# Antibody interface review: a Stenotrophomonas DUF2188 protein

A helical phenylalanine marks this site on the DUF2188 domain-containing protein from Stenotrophomonas, offering an aromatic surface between charged helix residues and a stretch of strands and loops. The binder is an antibody Fv. All structures and binding effects here are computed predictions, and none has been measured.

Target sequence: MLIRVQNEQRHWRVLHPQKTETVSFHEGTAAFDFADALARDLHARTGQACAVRVETPDSYVDTVRYG

Starting Fv: VH: EVQLVQSGAEVKKPGESLKISCKGSGYSFTYSWIGWVRQMPGKGLEWMGIIYPDDSHTRYSPSFQGQVTISADKSITTAYLQWSSLKASDTAMYYCARRSSISSGFKFDLWGQGTLVTVSS VL: DIVMTQTPLSSPVTLGQPASISCRSSQSLVFYDGYSFLSWLQQRPGQPPRLLIYEASNRYSGVPDRFSGSGAGTDFTLKISRVEAEDVGVYYCMQALVLPPTFGGGTKVEIK

The predicted pose of the binder on its target:
């Protein structure tokens, strides 16, 4: 499962791999901390590998992985 | 059966160290966020910080960063709150609380009984 | 930091009458599936806090149905339809969207 963190201007969004809705934050650190906690929870609940990717318009950085 | 049991009340002097504990039982301690809440006499509740016991990943509230240490030992299902040098202003009730590990409706539904810490000369 | 602002500070209520407590967050607490990551806690005198409401409106197991939560986004309300003697205590709203959580300042409910 891949949780995606995106920056659009001064807003940060966290995209759940299985939901169409996003969660928005004013700060990137808050968005990442939320995504990290979600990845830990999804891995613990499902047993599946879960990762967080931070995306820019031109690239991405894989950050954490559980499982 | 599902519970958080905290260590007993403490009477300390300024400058002394202290480590209080919160033992979880009846649930998956390793995969549940657990944290500490301060309540100063006659005041409201303040989160101090929170820890994920599996890998000890810890987040502190800004006013508590560097003031206390939060740790966990998942092998004995116990979380700790520790001061290296107590101040009189650390006199308060301290609660532990855990968040459910279920992704739907994250809830802090389990609370310890509290540990009263009194720091006076 | 998500600041939680709670009103009133004190709510003296005649036994059997309703009470209403407001909470405002400095940031939207909307979570996936449209729910808000807002909890209400009760602390009776001399006791630890206990969970009443989670996700703004869901009553926790064992909580009487006279307690109800409403609101979304940034504005939330806890209502007690008919205050009973055992409802005396302090009520806190709490956000859990950003860890560690943050509390509102608390509202003392008392019988007048």
């Amino acid at each position: 499962m891949l949780i995606r963190v995106q920056n659009e201007q001064r807003h940060w969004r966290v995209l759940h791999p299985q939901k169409t809705e996003t969660v928005s934050f004013h700060e990137g650190t808050a968005a990442f901390d939320f995504a990290d906690a979600l990845a830990r929870d999804l891995h613990a609940r499902t047993g599946q590998a879960c990762a967080v990717r931070v995306e820019t318009p031109d690239s991405y950085v894989d950050t954490v992985r559980y499982g | 059966e599902v519970q958080l049991v905290q260590s007993g009340a403490e009477v300390k002097k300024p400058g002394e160290s202290l480590k209080i504990s919160c033992k979880g039982s009846g649930y998956s301690f390793t995969y549940s966020w657990i944290g500490w809440v301060r309540q100063m006499p006659g005041k409201g509740l303040e989160w101090m910080g929170i820890i994920y016991p599996d890998d000890s990943h810890t987040r502190y509230s800004p006013s508590f960063q560097g003031q206390v240490t939060i740790s966990a030992d998942k092998s004995i299902t116990t979380a700790y709150l520790q001061w290296s040098s107590l101040k009189a202003s650390d006199t308060a009730m301290y609660y532990c609380a855990r968040r459910s590990s279920i992704s739907s409706g994250f809830k802090f539904d389990l609370w310890g009984q509290g540990t009263l810490v009194t720091v006076s000369s | 930091d998500i600041v939680m602002t709670q009103t009133p500070l004190s709510s003296p209520v005649t036994l059997g009458q309703p009470a209403s407590i407001s909470c405002r967050s400095s940031q939207s607490l909307v979570f996936y599936d449209g729910y808000s990551f807002l909890s209400w806690l009760q602390q009776r005198p001399g006791q630890p806090p206990r969970l009443l409401i989670y996700e703004a409106s869901n009553r926790y197991s064992g909580v009487p149905d006279r307690f109800s939560g409403s609101g979304a986004g940034t504005d939330f309300t806890l209502k007690i339809s008919r205050v009973e003697a055992e409802d005396v205590g302090v009520y806190y709203c709490m956000q859990a969207l950003v860890l560690p959580p943050t509390f509102g300042g608390g509202t003392k409910v008392e019988i007048k």

Binder residues carry H: or L: for the heavy or light chain, and target residues have no prefix. Numbering is sequential along each chain and follows no antibody scheme.

In the starting model, the light chain covers Phe34, Phe25 and the region from Val14 to Val23. The heavy chain follows the helix from Asp33 to Ala44, with salt bridges from H:Arg59 to Asp33 and from H:Asp55 to Arg40. Each mutant is built on and compared with the template, meaning the best design so far.

## CDR-H1 against the helix

H:W33F shrinks a tryptophan that rests on Ala37. With this edit, the binder's predicted affinity falls sharply. The mutant cannot be placed reliably on the target, so its contacts are unknown. Alanine projects very little from a helix, and reaching it may take the larger indole ring.

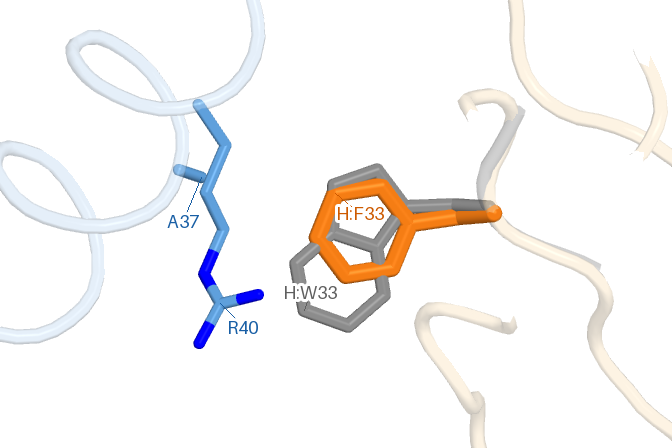
H:W33F is overlaid on the template's pose near Ala37 and Arg40, with the old side chain gray, the new one orange and target residues blue. The close-ups each come from a single predicted structure, whose polar contacts are dashed; a bond that most other predictions lack is treated as absent in the text.

## CDR-L1 at the strands and loops

L:Y32P replaces a tyrosine that hydrogen-bonds to the backbone of Val14 and His16 and lies against both, as well as Lys19, Glu21, Thr22, Val23 and Phe34. If this edit is applied, binding is expected to drop steeply. No dependable pose emerges. Proline lacks the tyrosine's reach and hydroxyl, and may also distort the loop.

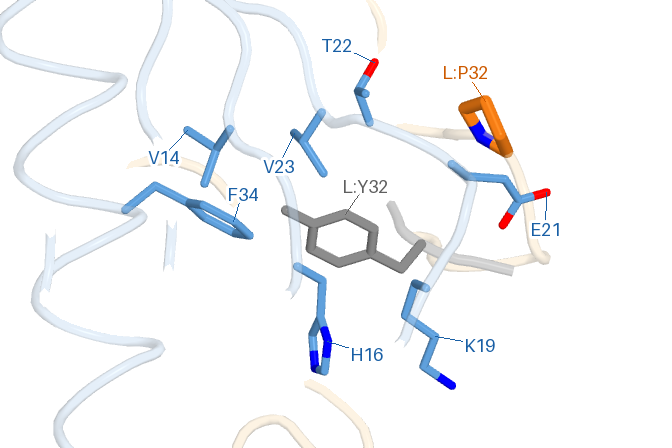
L:Y32P is overlaid on the template's pose among Val14, His16, Lys19, Glu21, Thr22, Val23 and Phe34.

L:Y32L puts an aliphatic side chain where the ring meets Val23 and Phe34. Compared with the template, it is predicted to reduce affinity greatly. Its placement is uncertain, but the result suggests that hydrophobicity alone cannot replace a flat ring with a polar tip.

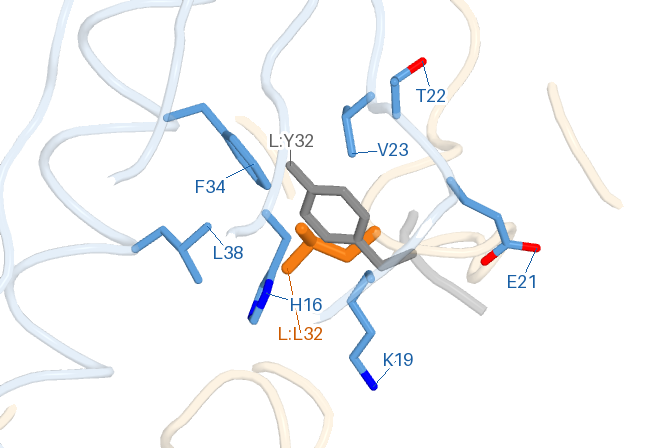
L:Y32L is overlaid on the template's pose, with His16, Val23, Phe34 and Leu38 among the residues drawn.

L:Y32D brings a negative charge to the same position, where tyrosine touches both Lys19 and Glu21. For the modelled complex, this is a strongly affinity-reducing change, and the new contacts remain unresolved. Aspartate is probably too short for the backbone hydrogen bonds, and Glu21 could offset any attraction to Lys19.

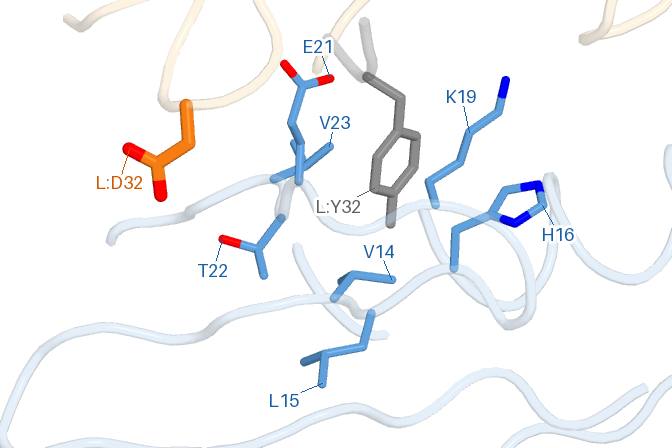
L:Y32D is overlaid on the template's pose beside Val14, Leu15, His16, Lys19 and Glu21.

L:Y32N offers a neutral amide in place of the phenol that bonds to Val14 and His16. The predicted change in binding is a large decrease. There is no trustworthy pose to inspect, but hydrogen-bonding ability seems of little use without the ring's length and packing surface.

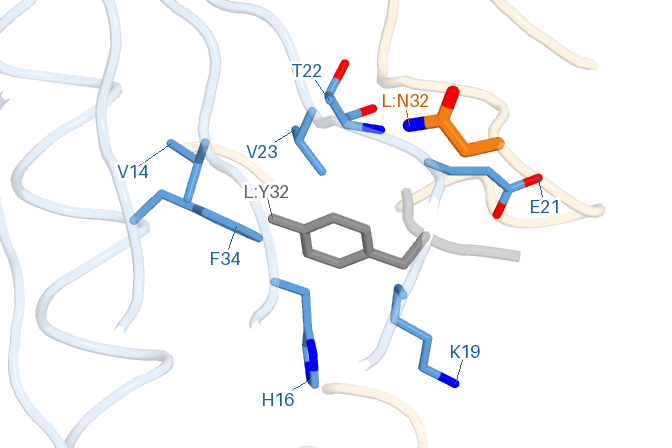
L:Y32N is overlaid on the template's pose near Val14, His16, Thr22, Val23 and Phe34.

L:Y32S keeps a hydroxyl but removes the ring that contacts Val23 and Phe34. Modified this way, the binder loses predicted affinity, though less than with the preceding replacements. Serine is unlikely to reach the backbone groups that tyrosine does. Without a reliable pose, the milder penalty is unexplained.

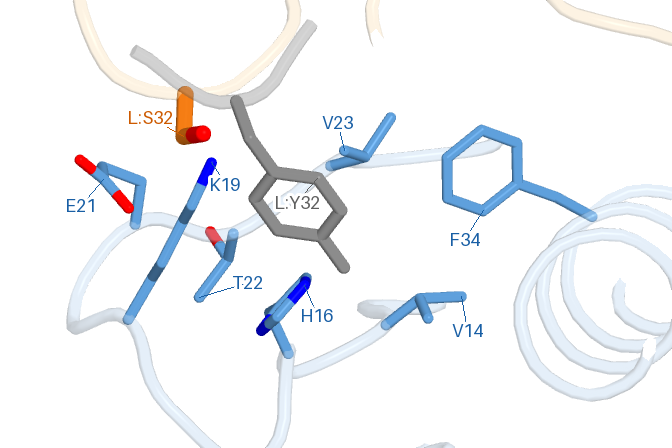
L:Y32S is shown with Val14, His16, Lys19, Glu21, Thr22, Val23 and Phe34.

## CDR-H2 and CDR-L1 around Arg40, Phe34 and Glu21

H:Y52R/L:G34D changes a tyrosine lying against Arg40 and a glycine that grazes Glu21. If both edits are made, computed binding goes down. The geometry is unsettled, but each could bring like charges together, arginine by Arg40 and aspartate by Glu21. Their effects cannot be separated.

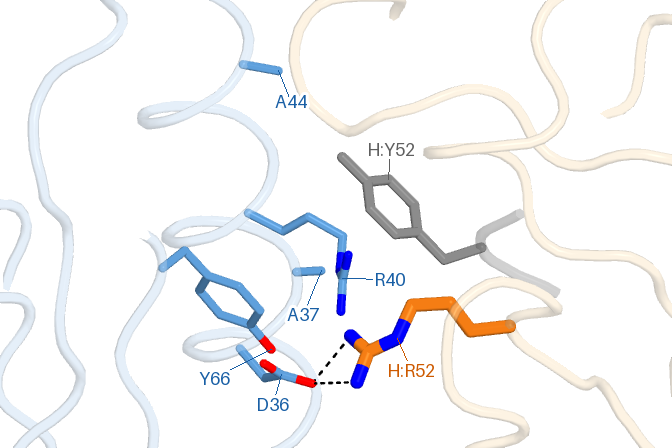
H:Y52R is shown with Asp36, Ala37, Arg40, Ala44 and Tyr66.

L:F31Y/L:Y32S adds a hydroxyl to a ring touching Phe34 and shortens the neighbor that bonds to Val14 and His16. Relative to the template, the pair is predicted to reduce affinity. It gives no firm pose. The loss resembles that of L:Y32S alone, suggesting that a tyrosine next door cannot stand in for L:Tyr32.

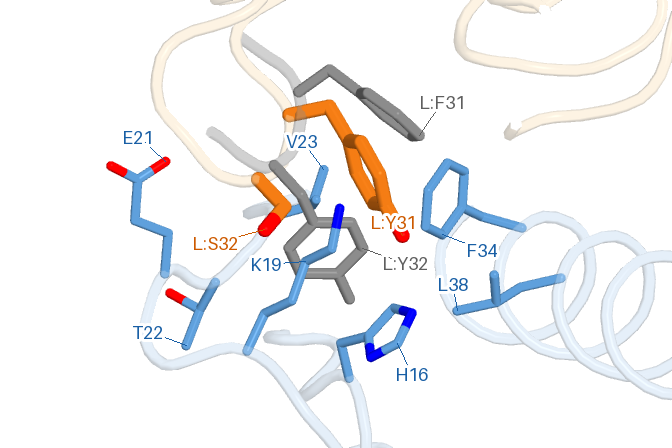
L:F31Y/L:Y32S is shown with His16, Lys19, Val23, Phe34 and Leu38.

L:Y32S/L:D33E combines the serine with a longer acid at L:Asp33, which forms a salt bridge with Lys19 and a backbone hydrogen bond with Glu21. In the modelled complex, this mutant is strongly affinity-reducing. Its contacts cannot be assigned. Since it fares worse than serine alone, glutamate may fit poorly between the target's lysine and glutamate.

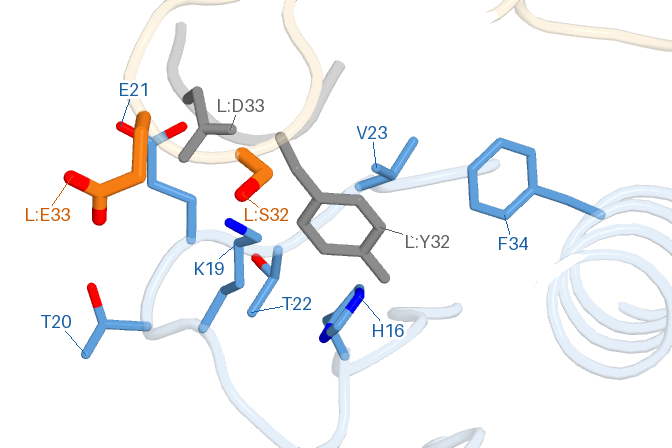
L:Y32S/L:D33E is shown with His16, Lys19, Thr20, Glu21 and Thr22.

L:Y32V sets a short, branched side chain where tyrosine spans from His16 to Phe34. The computed effect on binding is a steep decrease. Again no pose is secure, and valine presumably supplies neither the broad packing nor the hydrogen bonds. The starting design is still the template.

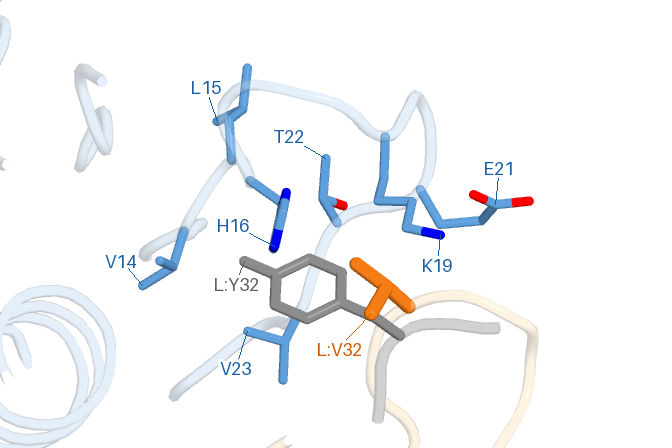
L:Y32V is shown with Val14, Leu15, His16, Lys19, Glu21, Thr22 and Val23.

## CDR-H3 along the helix

H:F106W enlarges a ring that sits against Asp41. Through this edit, predicted affinity rises, and the mutant becomes the template. The tryptophan keeps that contact, adds a hydrogen bond to Asp41 and reaches Phe34 and Leu38. H:Ile102 also gains packing and a backbone hydrogen bond with Asp41. Indole likely suits this mixed surface because it combines a broad nonpolar face with an NH donor that phenylalanine lacks.

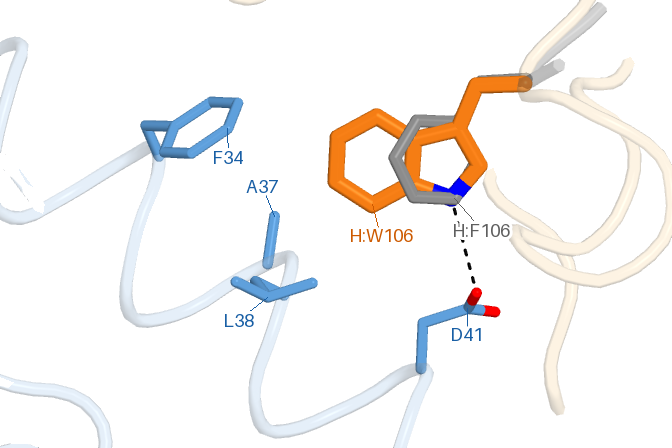
H:F106W is shown with Phe34, Ala37, Leu38 and Asp41.

H:S103T/L:Y32S adds a methyl group to a serine touching Arg45 and removes the tyrosine bonded to Val14 and His16. If the pair is applied, binding is expected to go down. H:Thr103 still meets Arg45, whereas L:Ser32 only brushes Glu21 and Thr22, and L:Asp33 loses its salt bridge to Lys19. The light-chain edit is the likelier cause, given its earlier effect alone.

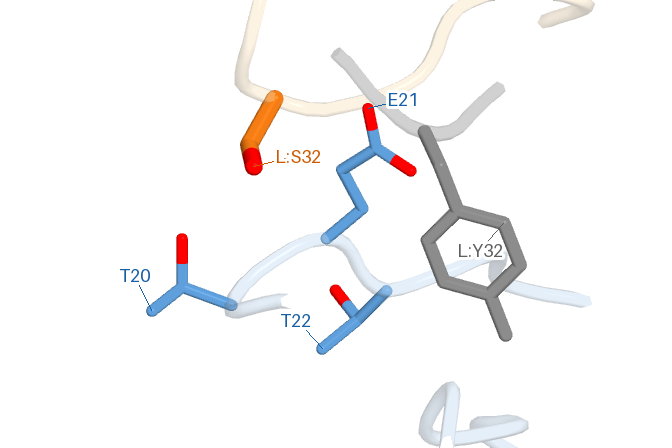
L:Y32S is shown near Thr20, Glu21 and Thr22, with the template overlaid on the mutant's pose.

## CDR-L1 beside Lys19 and Glu21

L:G34A adds a methyl group to the glycine that lightly contacts Glu21. Against the template, it is predicted to weaken binding greatly. Alanine makes no lasting target contact, and L:Tyr32 loses its backbone hydrogen bonds and its contact with Thr22, although H:Arg59 gains a salt bridge to Asp36. Glycine probably permits a loop shape that aims the tyrosine, which could also bear on the earlier mutant containing L:G34D.

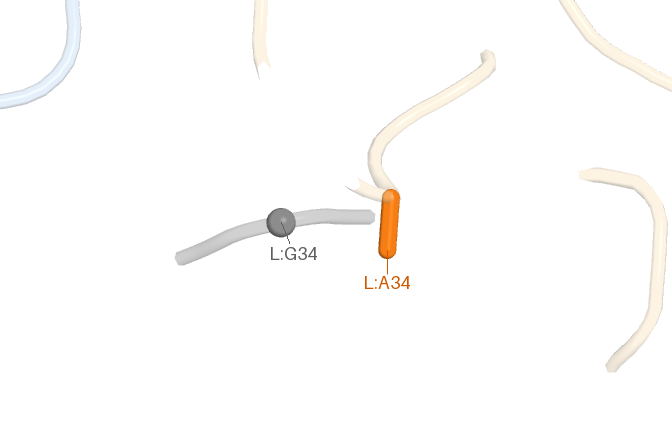
L:G34A is shown with no target residue close enough to draw.

L:Y32S/L:D33G trims both the tyrosine bonded to the target backbone and the aspartate paired with Lys19. For the complex, this is computed to be a severely affinity-reducing change. Both new residues merely skim Glu21, and the binder shifts position. Removing the ring and the charge together seems to leave little to hold this loop on the target.

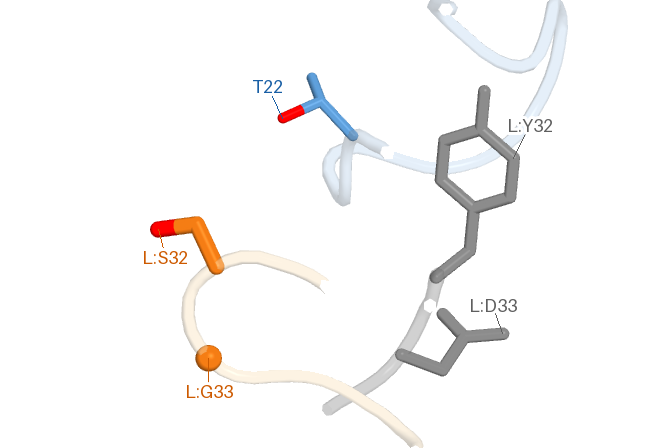
L:Y32S/L:D33G is shown near Thr22, with the template overlaid on the mutant's pose.

## The light chain over Phe34 and Phe25

L:F31Y, now alone, adds a hydroxyl to the ring resting on Phe34. The predicted change in binding is an increase, and the edit joins H:F106W in the template. The tyrosine touches Val23 as well as Phe34. L:Val98 gains contact with Ala30 and L:Leu99 with the target's Asp33, while packing is lost between L:Asp33 and Lys19 and between L:Leu97 and Val23. The benefit may come from a resettling of the light chain, one that L:Y32S perhaps masks in the earlier pair.

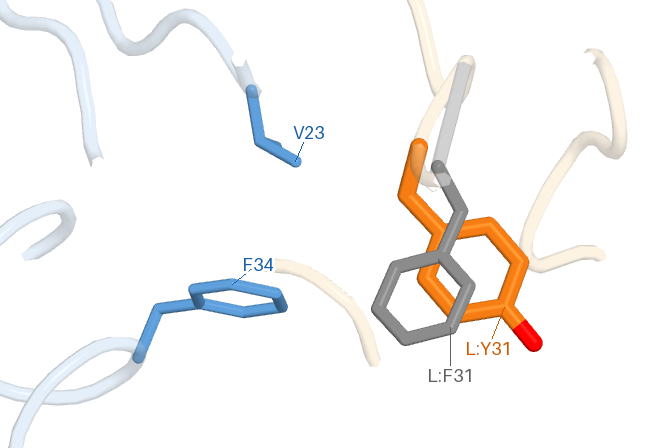
L:F31Y is shown with Val23 and Phe34.

L:Q27N/L:L99N shortens a glutamine lying against His26 and replaces the leucine beside the target's Asp33. With these edits, modelled affinity rises, and both enter the template. L:Asn27 hydrogen-bonds to the backbone of Ser24 and His26 and rests against Phe25 and His26, while L:Asn99 only grazes Asp33 and Ala37.

Elsewhere, H:Trp33 gains packing with Arg40, as does H:Arg59 with Asp33, and L:Asp1 adds a backbone hydrogen bond to Glu27. L:Tyr31 leaves Val23, and L:Asp33 loses its backbone bond to Glu21. The shorter amide may line up better with the target backbone, and a polar residue may suit Asp33 better than leucine, but neither edit is tested alone.

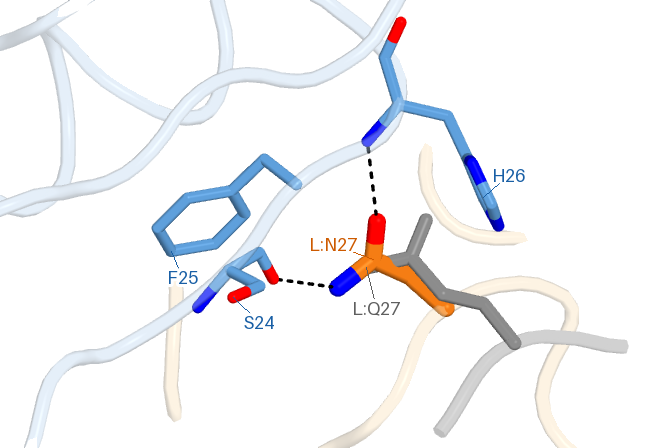
L:Q27N is shown with Ser24, Phe25 and His26.

## Charged surfaces at Asp41 and Lys19

H:S101D puts an acid in place of a serine in marginal contact with Asp41. If it is applied, predicted binding stays about level, and the edit is not carried forward. The aspartate is just as peripheral, perhaps leaving enough room for water to screen the like charges.

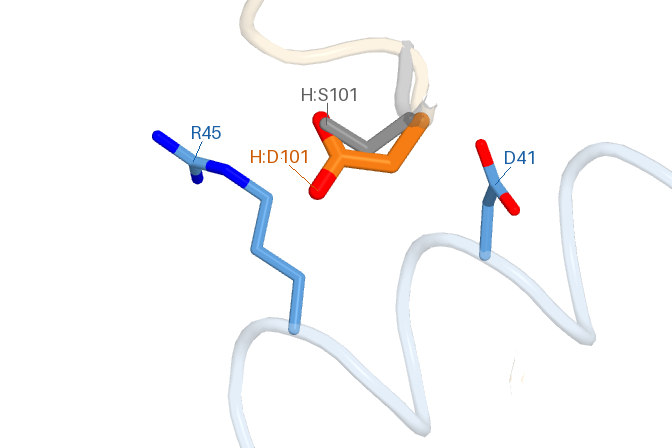
H:S101D is shown with Asp41 and Arg45.

L:Y32R/L:D33L replaces the tyrosine bonded to Val14 and His16 and the aspartate bridging to Lys19. Compared with the template, the pair is predicted to reduce affinity sharply. L:Arg32 lies against Glu21 but close to the positive Lys19, L:Leu33 scarcely reaches Glu21, and L:Asp1 loses its bond to Glu27. Trading attraction to Lys19 for repulsion probably compounds the loss of the tyrosine.

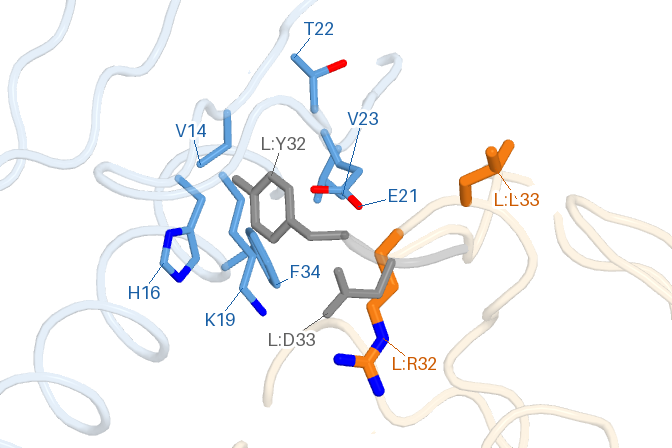
L:Y32R/L:D33L is shown with Val14, His16, Lys19, Glu21, Thr22, Val23 and Phe34.

## The whole interface

The best design is H:F106W/L:Q27N/L:F31Y/L:L99N. It is predicted to bind far better than the start, and its interface is modelled with confidence.

Final Fv: VH: EVQLVQSGAEVKKPGESLKISCKGSGYSFTYSWIGWVRQMPGKGLEWMGIIYPDDSHTRYSPSFQGQVTISADKSITTAYLQWSSLKASDTAMYYCARRSSISSGWKFDLWGQGTLVTVSS VL: DIVMTQTPLSSPVTLGQPASISCRSSNSLVYYDGYSFLSWLQQRPGQPPRLLIYEASNRYSGVPDRFSGSGAGTDFTLKISRVEAEDVGVYYCMQALVNPPTFGGGTKVEIK

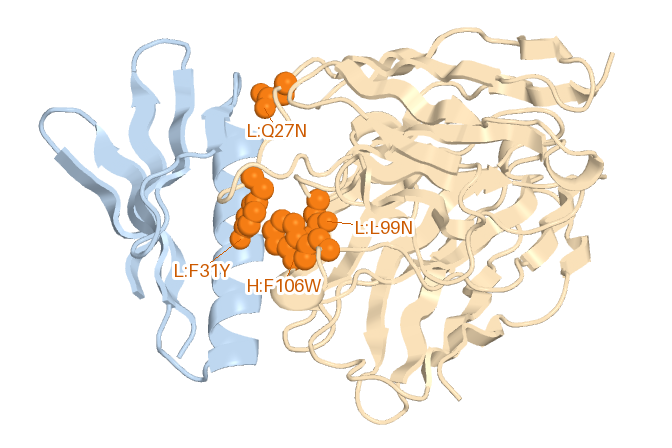
The final complex is shown with the target pale blue, the binder pale orange and the side chains that differ from the start as orange spheres.

The predictions favor aromatic side chains around Phe34, especially those that also offer a hydrogen bond. L:Tyr32 reaches the backbone of Val14 and His16, and no replacement tried matches it. Tyrosine is preferred to phenylalanine at L:31, and tryptophan at H:106, where it links Phe34 and Leu38 to Asp41. H:33 likewise does better with tryptophan over Ala37.

Around this core, the favored design has asparagines at L:27 and L:99, supported only as a pair, and nonpolar L:Leu97 and L:Val98 over Phe25. It also matches charges, with L:Asp33 at Lys19, H:Asp55 at Arg40 and H:Arg59 at the target's Asp33, though the heavy-chain salt bridges and the nonpolar pair are untested by edits.

The predictions argue against removing the L:Tyr32 ring, shrinking H:Trp33 or giving L:Gly34 a side chain, even though that glycine hardly meets the target. More tentatively, since the evidence comes from paired edits, they disfavor positive charge beside Lys19 or Arg40.